Biochemist: The target is an ATPase with chaperone activity from Pseudorhodoferax.

Target sequence: MEDPNQTIIPAAFMALYSANGRPTATRAHVEARHDLCEDMAAQMTTLCDSLEHRHDLSKEEVLRRCWMGLLQDGSGVEPPEANWVVARTAELLEWPQPAFLQPAA

Starting nanobody: EVQLVESGGGLVQPGGSLTLSCAASGFISGLDVLAWYRQAPGKKRELVAAIVLNVYTEYMDSVKGRFTISRDNAKNSVYLQMNSLRAEDTAVYYCARLDIRDFSVDSWGQGTLVTVSS

A model of the two together, with the target as the first chain:
């Protein structure tokens, strides 16, 4: 409504669209992708709560299953975005960041 | 807006098998809950099976082990494989999309009739 500034995009999300210190996509494209991914993360919090409760799963296993689902074709996100969505979901839920998103050096 | 179209209904003998298909028009997210419901004459419409993220399924008790829900995101479709059919499975089967946030149905198909009879 009265937000004349550009959407603030987290550095971790901007990094998905950077290579060798240079942007790989327009600002407008990155903003649109961030909006989509943020919305998906918000929706996924509801799913994760349901999965944990119904299935007696650890928080990390819940996030892993959601992550695997997001990696399938037709999910609406690319694989690096899926990693971000899962990390953001954990942040929104105040759950620990999952170990599977921490690649070996 | 999403429109859902079911197919595959018909007459089948007890113990037989049938595969229902539901094609969606428009975009279906992996986070959308897709489901099959059924309604027998004189009864309320009831949830049969639901799927989300292609890895998470739920079934009503009376169909567990006999029915399998699946989805193919590339074809924008959801399926119900029905095995070991019984007379009580006779119903109009409906494809539905549910809002993940409150599990309300926001889109229904027109239905496809399954009759299990000798």

Structural biologist: Every structure and binding outcome here is a computational prediction, not a measurement.

Biochemist: What does the binder change L53R, in CDR2, do?

Structural biologist: It scores below the start. Leu53 nestles against target Leu47, Cys66, Gly69 and Leu70. The arginine variant has no reliable pose, but a charge probably suits this nonpolar patch poorly.

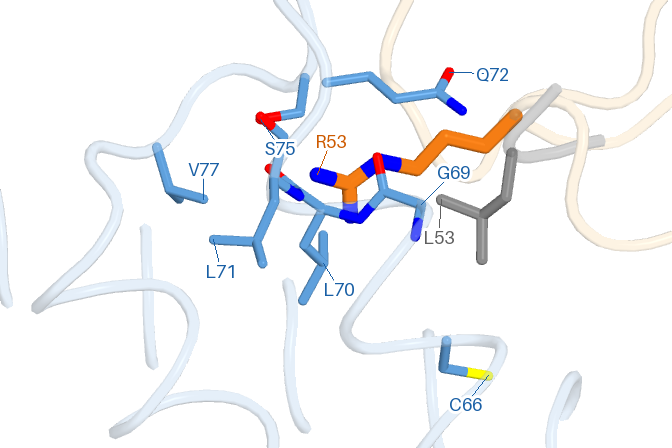
L53R laid onto the starting pose, with the old side chain gray, the new one orange, and target residues including Cys66, Gly69 and Leu70 blue. Here and below, any dashes link polar atoms that lie close in one sampled model; the text follows the consensus of the predictions, so the two can differ.

Biochemist: And F27M, in CDR1?

Structural biologist: A predicted loss. Phe27 only grazes target Gly76, and the variant cannot be placed confidently, so the contacts don't explain it.

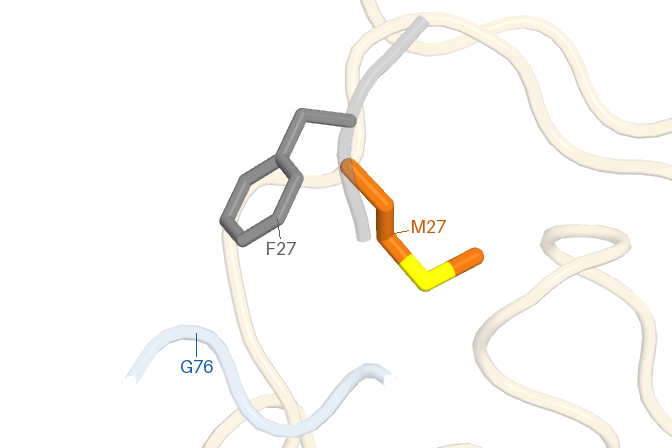
F27M beside target Gly76.

Biochemist: What about R101Y, in CDR3?

Structural biologist: It is expected to reduce affinity. Arg101 forms a salt bridge with target Asp39. Neutral tyrosine cannot replace that charge pairing, which may be the cost, though its placement is uncertain.

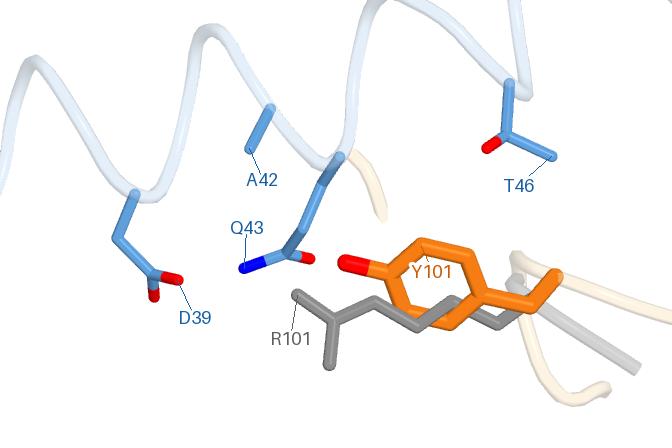
R101Y with target Asp39, Gln43 and Thr46.

Biochemist: How does Y56H fare in CDR2?

Structural biologist: It is computed to be unfavorable. Tyr56 lies against target Leu51 and Arg54, hydrogen-bonding to the latter. No dependable pose emerges for histidine; its smaller, more polar ring may cover Leu51 less well.

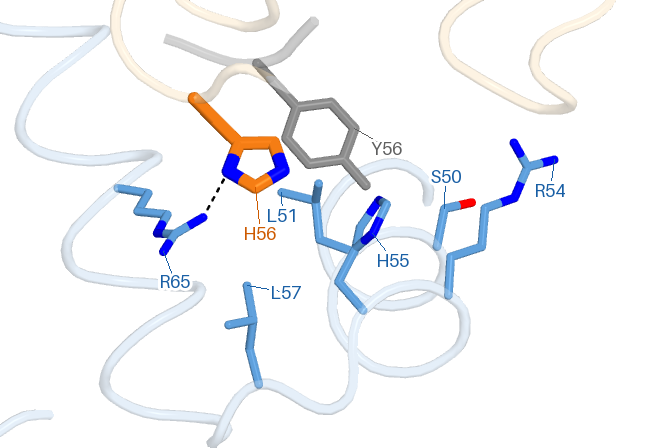
Y56H near target Leu51, Arg54 and His55.

Biochemist: Suppose a step combines V55T and Y56F.

Structural biologist: That is a large predicted gain, and it becomes the current lead. Val55 only brushes target Arg65 and Gln72, whereas Thr55 hydrogen-bonds to the Arg65 backbone and packs against Arg65 and Met68. Phe56, lacking tyrosine's hydroxyl, settles among target Leu51, His55, Leu57, Val62, Arg65 and Cys66, a pocket that seems to suit a nonpolar ring. Binder Val52 also gains contact with target Leu51, and binder Phe103 with target Arg54. Neither change can be credited alone.

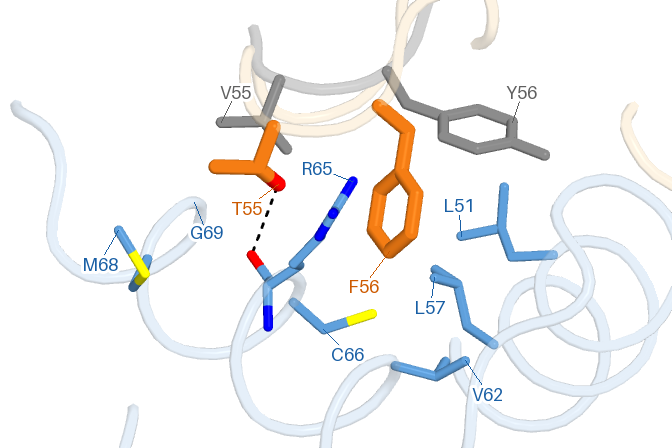
V55T and Y56F among target Leu51, Val62, Arg65 and Met68.

Biochemist: With those carried forward, what does F103L do in CDR3?

Structural biologist: It is predicted to destabilize the complex. Phe103 rests on target Arg54, which leucine hardly reaches, and binder Val52 loses target Leu51. A flat ring probably offers the arginine a better surface.

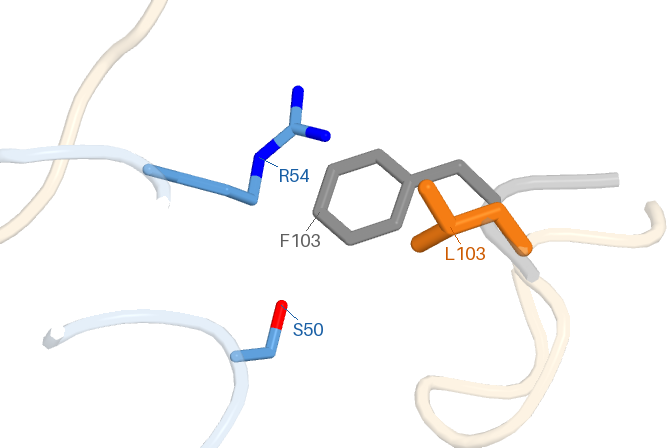
F103L beside target Ser50 and Arg54.

Biochemist: And R101F together with F103V?

Structural biologist: The pair scores far below the current lead. Phe101 packs against target Thr46, which Arg101 now only skims, but Val103 gives up target Arg54 and finds no lasting partner. Binder Val52 again loses target Leu51. Removing the ring at 103 plausibly contributes, though the effects aren't separated.

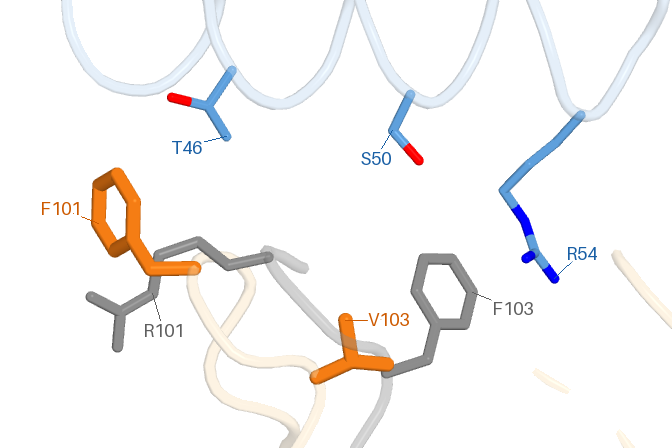
R101F and F103V with target Thr46, Ser50 and Arg54.

Biochemist: What happens with L53N?

Structural biologist: A large predicted loss. Leu53 covers target Cys66 and Gly69 in the current lead, and the asparagine variant has no trustworthy pose. Taken with arginine, this suggests the site wants a hydrophobic side chain.

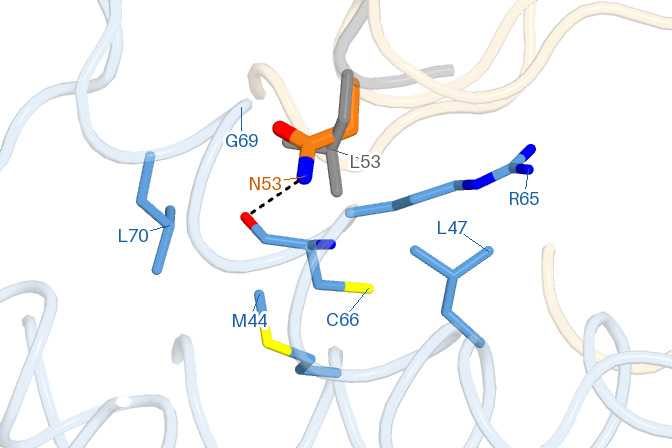
L53N near target Leu47, Cys66, Gly69 and Leu70.

Biochemist: How about N54D in CDR2 with I100V in CDR3?

Structural biologist: They score about level with the current lead, which stays. Asp54 loses asparagine's hydrogen bond to target Gln72. Val100 trades isoleucine's contact with target Thr46 for Leu47, and its backbone hydrogen-bonds to target Ser50. The effects may cancel, or both may be small.

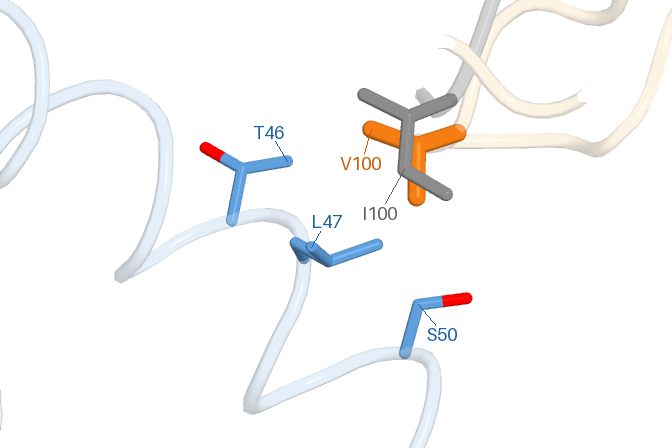
I100V with target Thr46, Leu47 and Ser50.

Biochemist: What does E58D do in CDR2?

Structural biologist: It is expected to reduce affinity. Glu58 makes a salt bridge with target Arg54, while Asp58 merely brushes target His55, and binder Val52 loses target Leu51. Aspartate keeps the charge but, one carbon shorter, apparently lacks the reach.

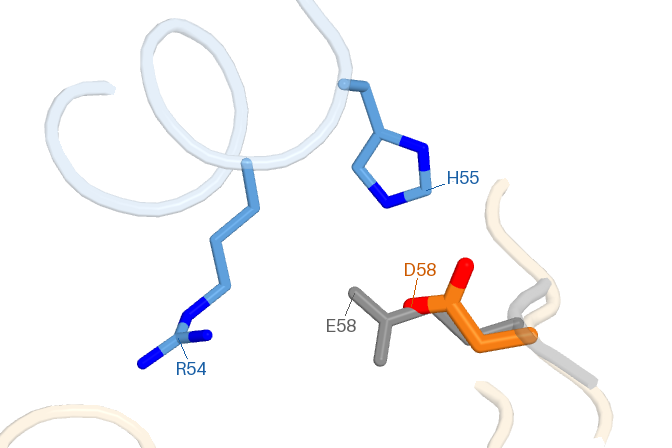
E58D beside target Arg54 and His55.

Biochemist: And L31Y, in CDR1?

Structural biologist: This step is computed to be unfavorable. Leu31 sits against target Met40 and Gln43; tyrosine keeps both and adds Met44. The contacts don't account for the loss, and touching more residues need not mean fitting better.

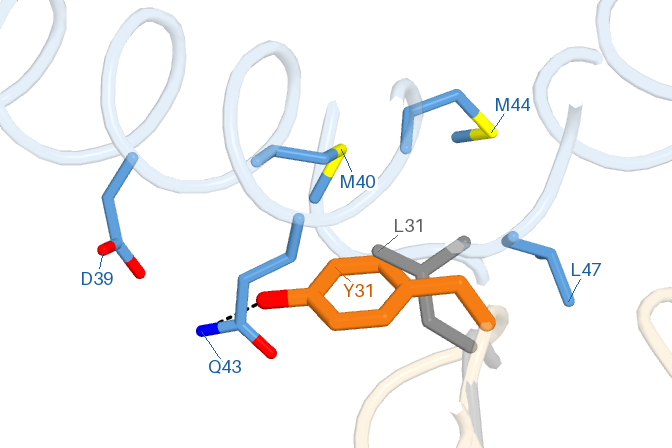
L31Y with target Met40, Gln43 and Met44.

Biochemist: Next door, what about G30V?

Structural biologist: It is expected to enhance affinity greatly, and joins the current lead. Gly30 has no steady partner, whereas valine rests on target Ser75. Binder Leu31 also gains target Met44, and the backbone of binder Ile100 hydrogen-bonds to target Ser50. A side chain here may both fill a gap and restrain the loop.

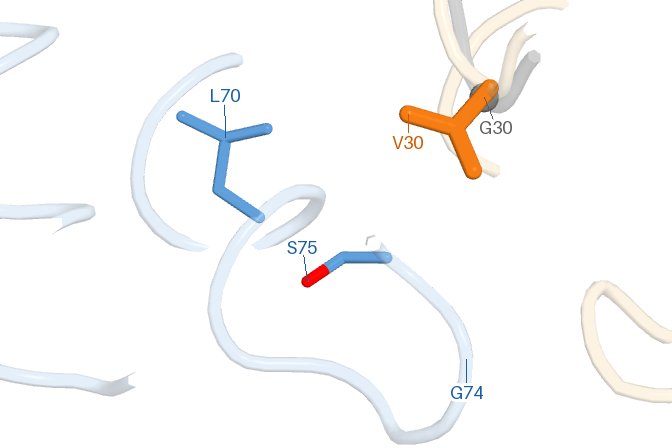
G30V near target Leu70, Gly74 and Ser75.

Biochemist: What comes of T55W plus R101N?

Structural biologist: Together they are predicted to destabilize the complex severely. Trp55 keeps target Met68 but loses threonine's packing and hydrogen bond with Arg65, and Asn101 largely gives up arginine's contact with target Thr46. Binder Leu53 gains target Leu47, but binder Leu31, Val52 and Ile100 lose target Met44, Leu51 and Thr46, respectively. The bulky tryptophan may shift the interface, though either change could be responsible.

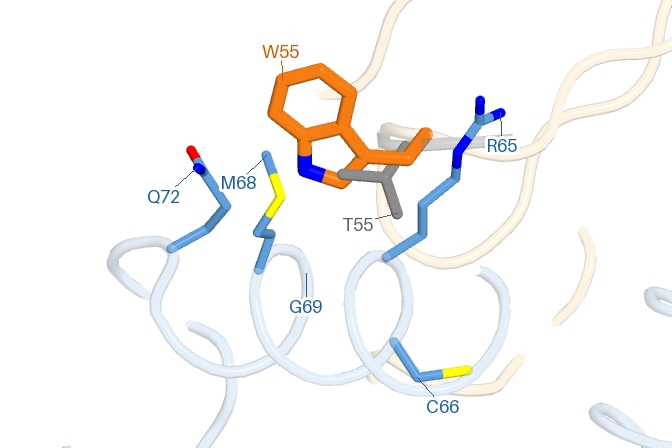
T55W with target Arg65, Met68 and Gln72.

Biochemist: How does V30T compare?

Structural biologist: Predicted affinity is essentially unchanged, so valine stays. Threonine also rests on target Ser75 and adds a hydrogen bond to its backbone, while binder Phe103 picks up target Ser50. The small, branched shape seems to matter more than polarity.

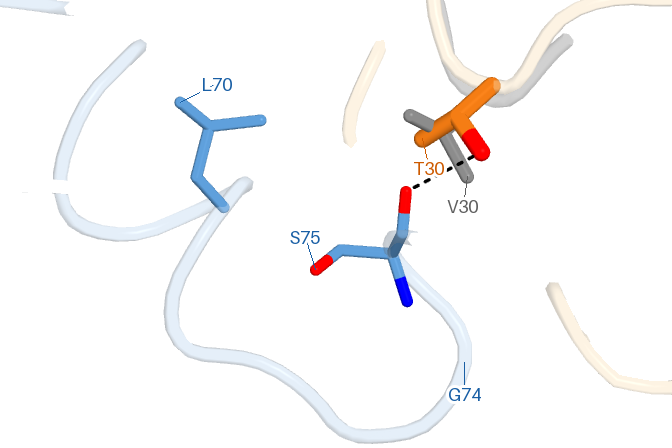
V30T beside target Gly74 and Ser75.

Biochemist: And I100Y?

Structural biologist: It is computed to be roughly neutral, and isn't kept. Ile100 contacts target Thr46 and Leu47, with a backbone hydrogen bond to Ser50; tyrosine instead lies along target Gln43 and Thr46. Binder Phe56 gains target Leu57 and binder Phe103 gains target Leu47, perhaps compensating.

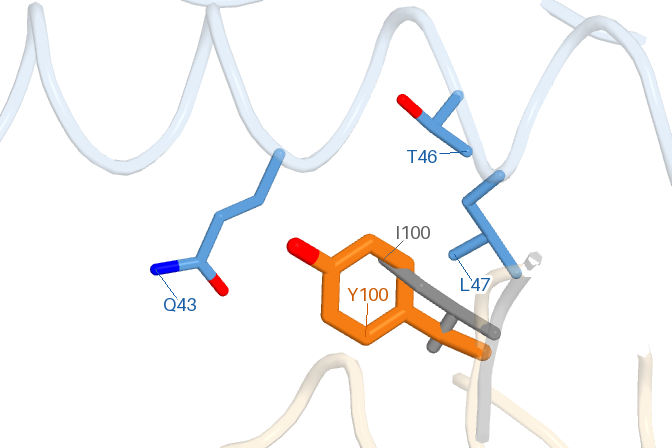
I100Y with target Gln43, Thr46 and Leu47.

Biochemist: What about F56L with E58M?

Structural biologist: That step brings a large predicted loss. Leu56 retains target Leu51 and Arg65 but not Val62 or Cys66. Met58 still touches target His55, without glutamate's hydrogen bond to it or salt bridge to Arg54. Binder Val52 loses target Leu51 too. An underfilled pocket and a missing charge could both contribute.

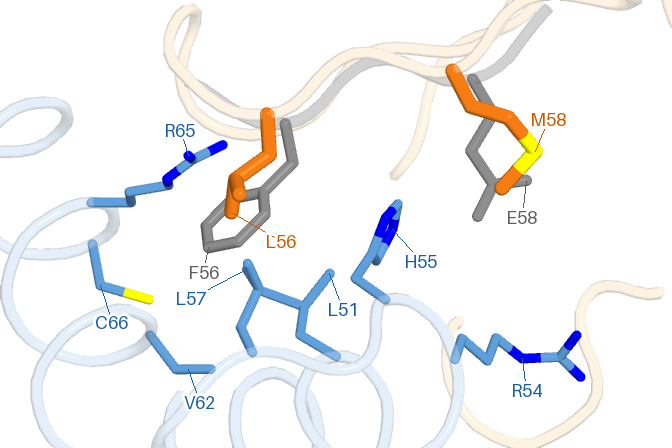
F56L and E58M among target Leu51, Arg54, His55 and Val62.

Biochemist: What does V33P do in CDR1?

Structural biologist: It scores above the current lead and is carried forward. Valine and proline both scarcely touch target Leu47, so direct contact doesn't explain it. Elsewhere, binder Phe56 gains target Leu57, binder Phe103 gains target Leu47, and the backbone of binder Arg101 hydrogen-bonds to target Ser50. Proline's restricted backbone may help position the neighboring loops.

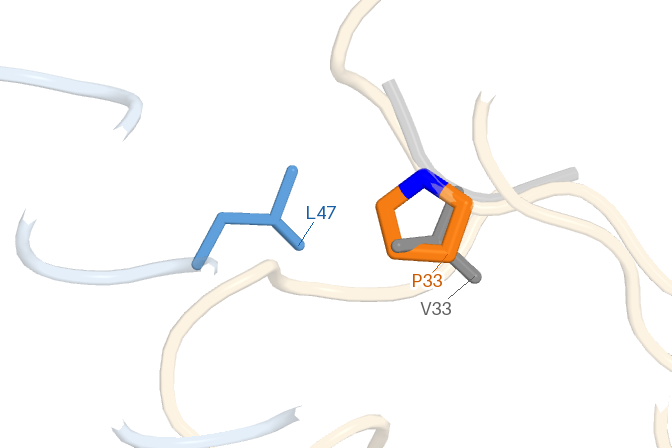
V33P beside target Leu47.

Biochemist: And S29T, in the same loop?

Structural biologist: It scores about the same, so serine stays. Either residue only grazes target Gln43, and a new hydrogen bond from the binder's Leu53 backbone to target Gln72 brings no evident benefit.

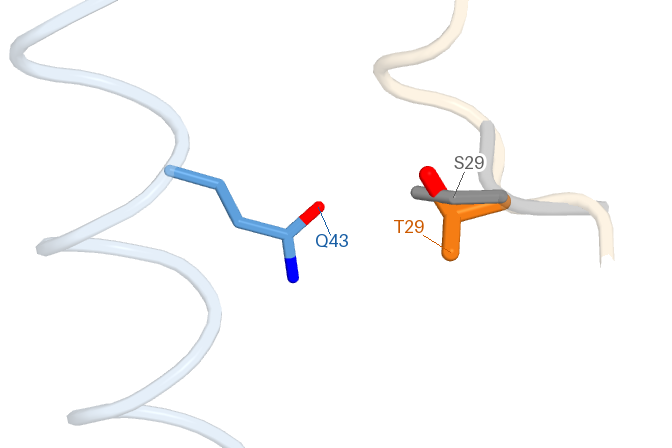
S29T beside target Gln43.

Biochemist: Which design ranks highest overall?

Structural biologist: The one carrying G30V, V33P, V55T and Y56F. It scores far above the start, and its interface is predicted with confidence.

Its sequence: EVQLVESGGGLVQPGGSLTLSCAASGFISVLDPLAWYRQAPGKKRELVAAIVLNTFTEYMDSVKGRFTISRDNAKNSVYLQMNSLRAEDTAVYYCARLDIRDFSVDSWGQGTLVTVSS

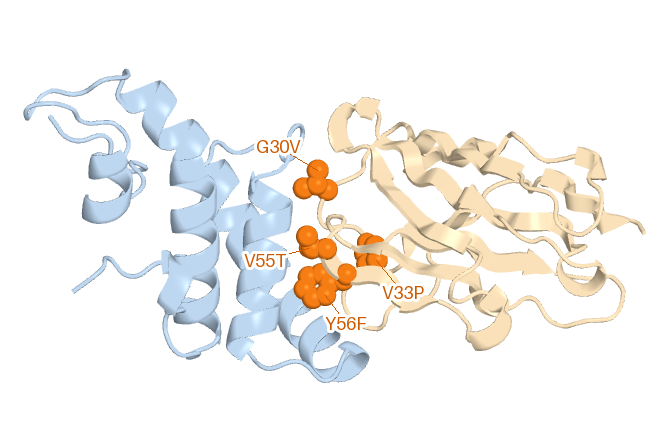
The final complex, with the target pale blue, the binder pale orange, and side chains that differ from the start as orange spheres.

Biochemist: So what does this target want from a binder?

Structural biologist: The predictions favor a CDR2 that fits the target's largely nonpolar helical surface. That means leucine at 53 against target Cys66 and Gly69, and phenylalanine at 56 in the pocket around target Leu51 and Val62, paired with threonine at 55 bonding to the target's Arg65 backbone. Target Arg54 is best served by a long acidic side chain at binder position 58 and an aromatic ring at 103. In CDR1, they favor a small branched residue at 30, leucine at 31 and proline at 33. Binder positions 29 and 100 look more tolerant.

They argue against charged or polar replacements at 53, histidine at 56, a shorter acid at 58, aliphatic residues at 103 and tyrosine at 31. Methionine at 27 and tyrosine at 101 are disfavored in the starting design. Tryptophan at 55 and leucine at 56 are also suspect, although each appears only alongside another change.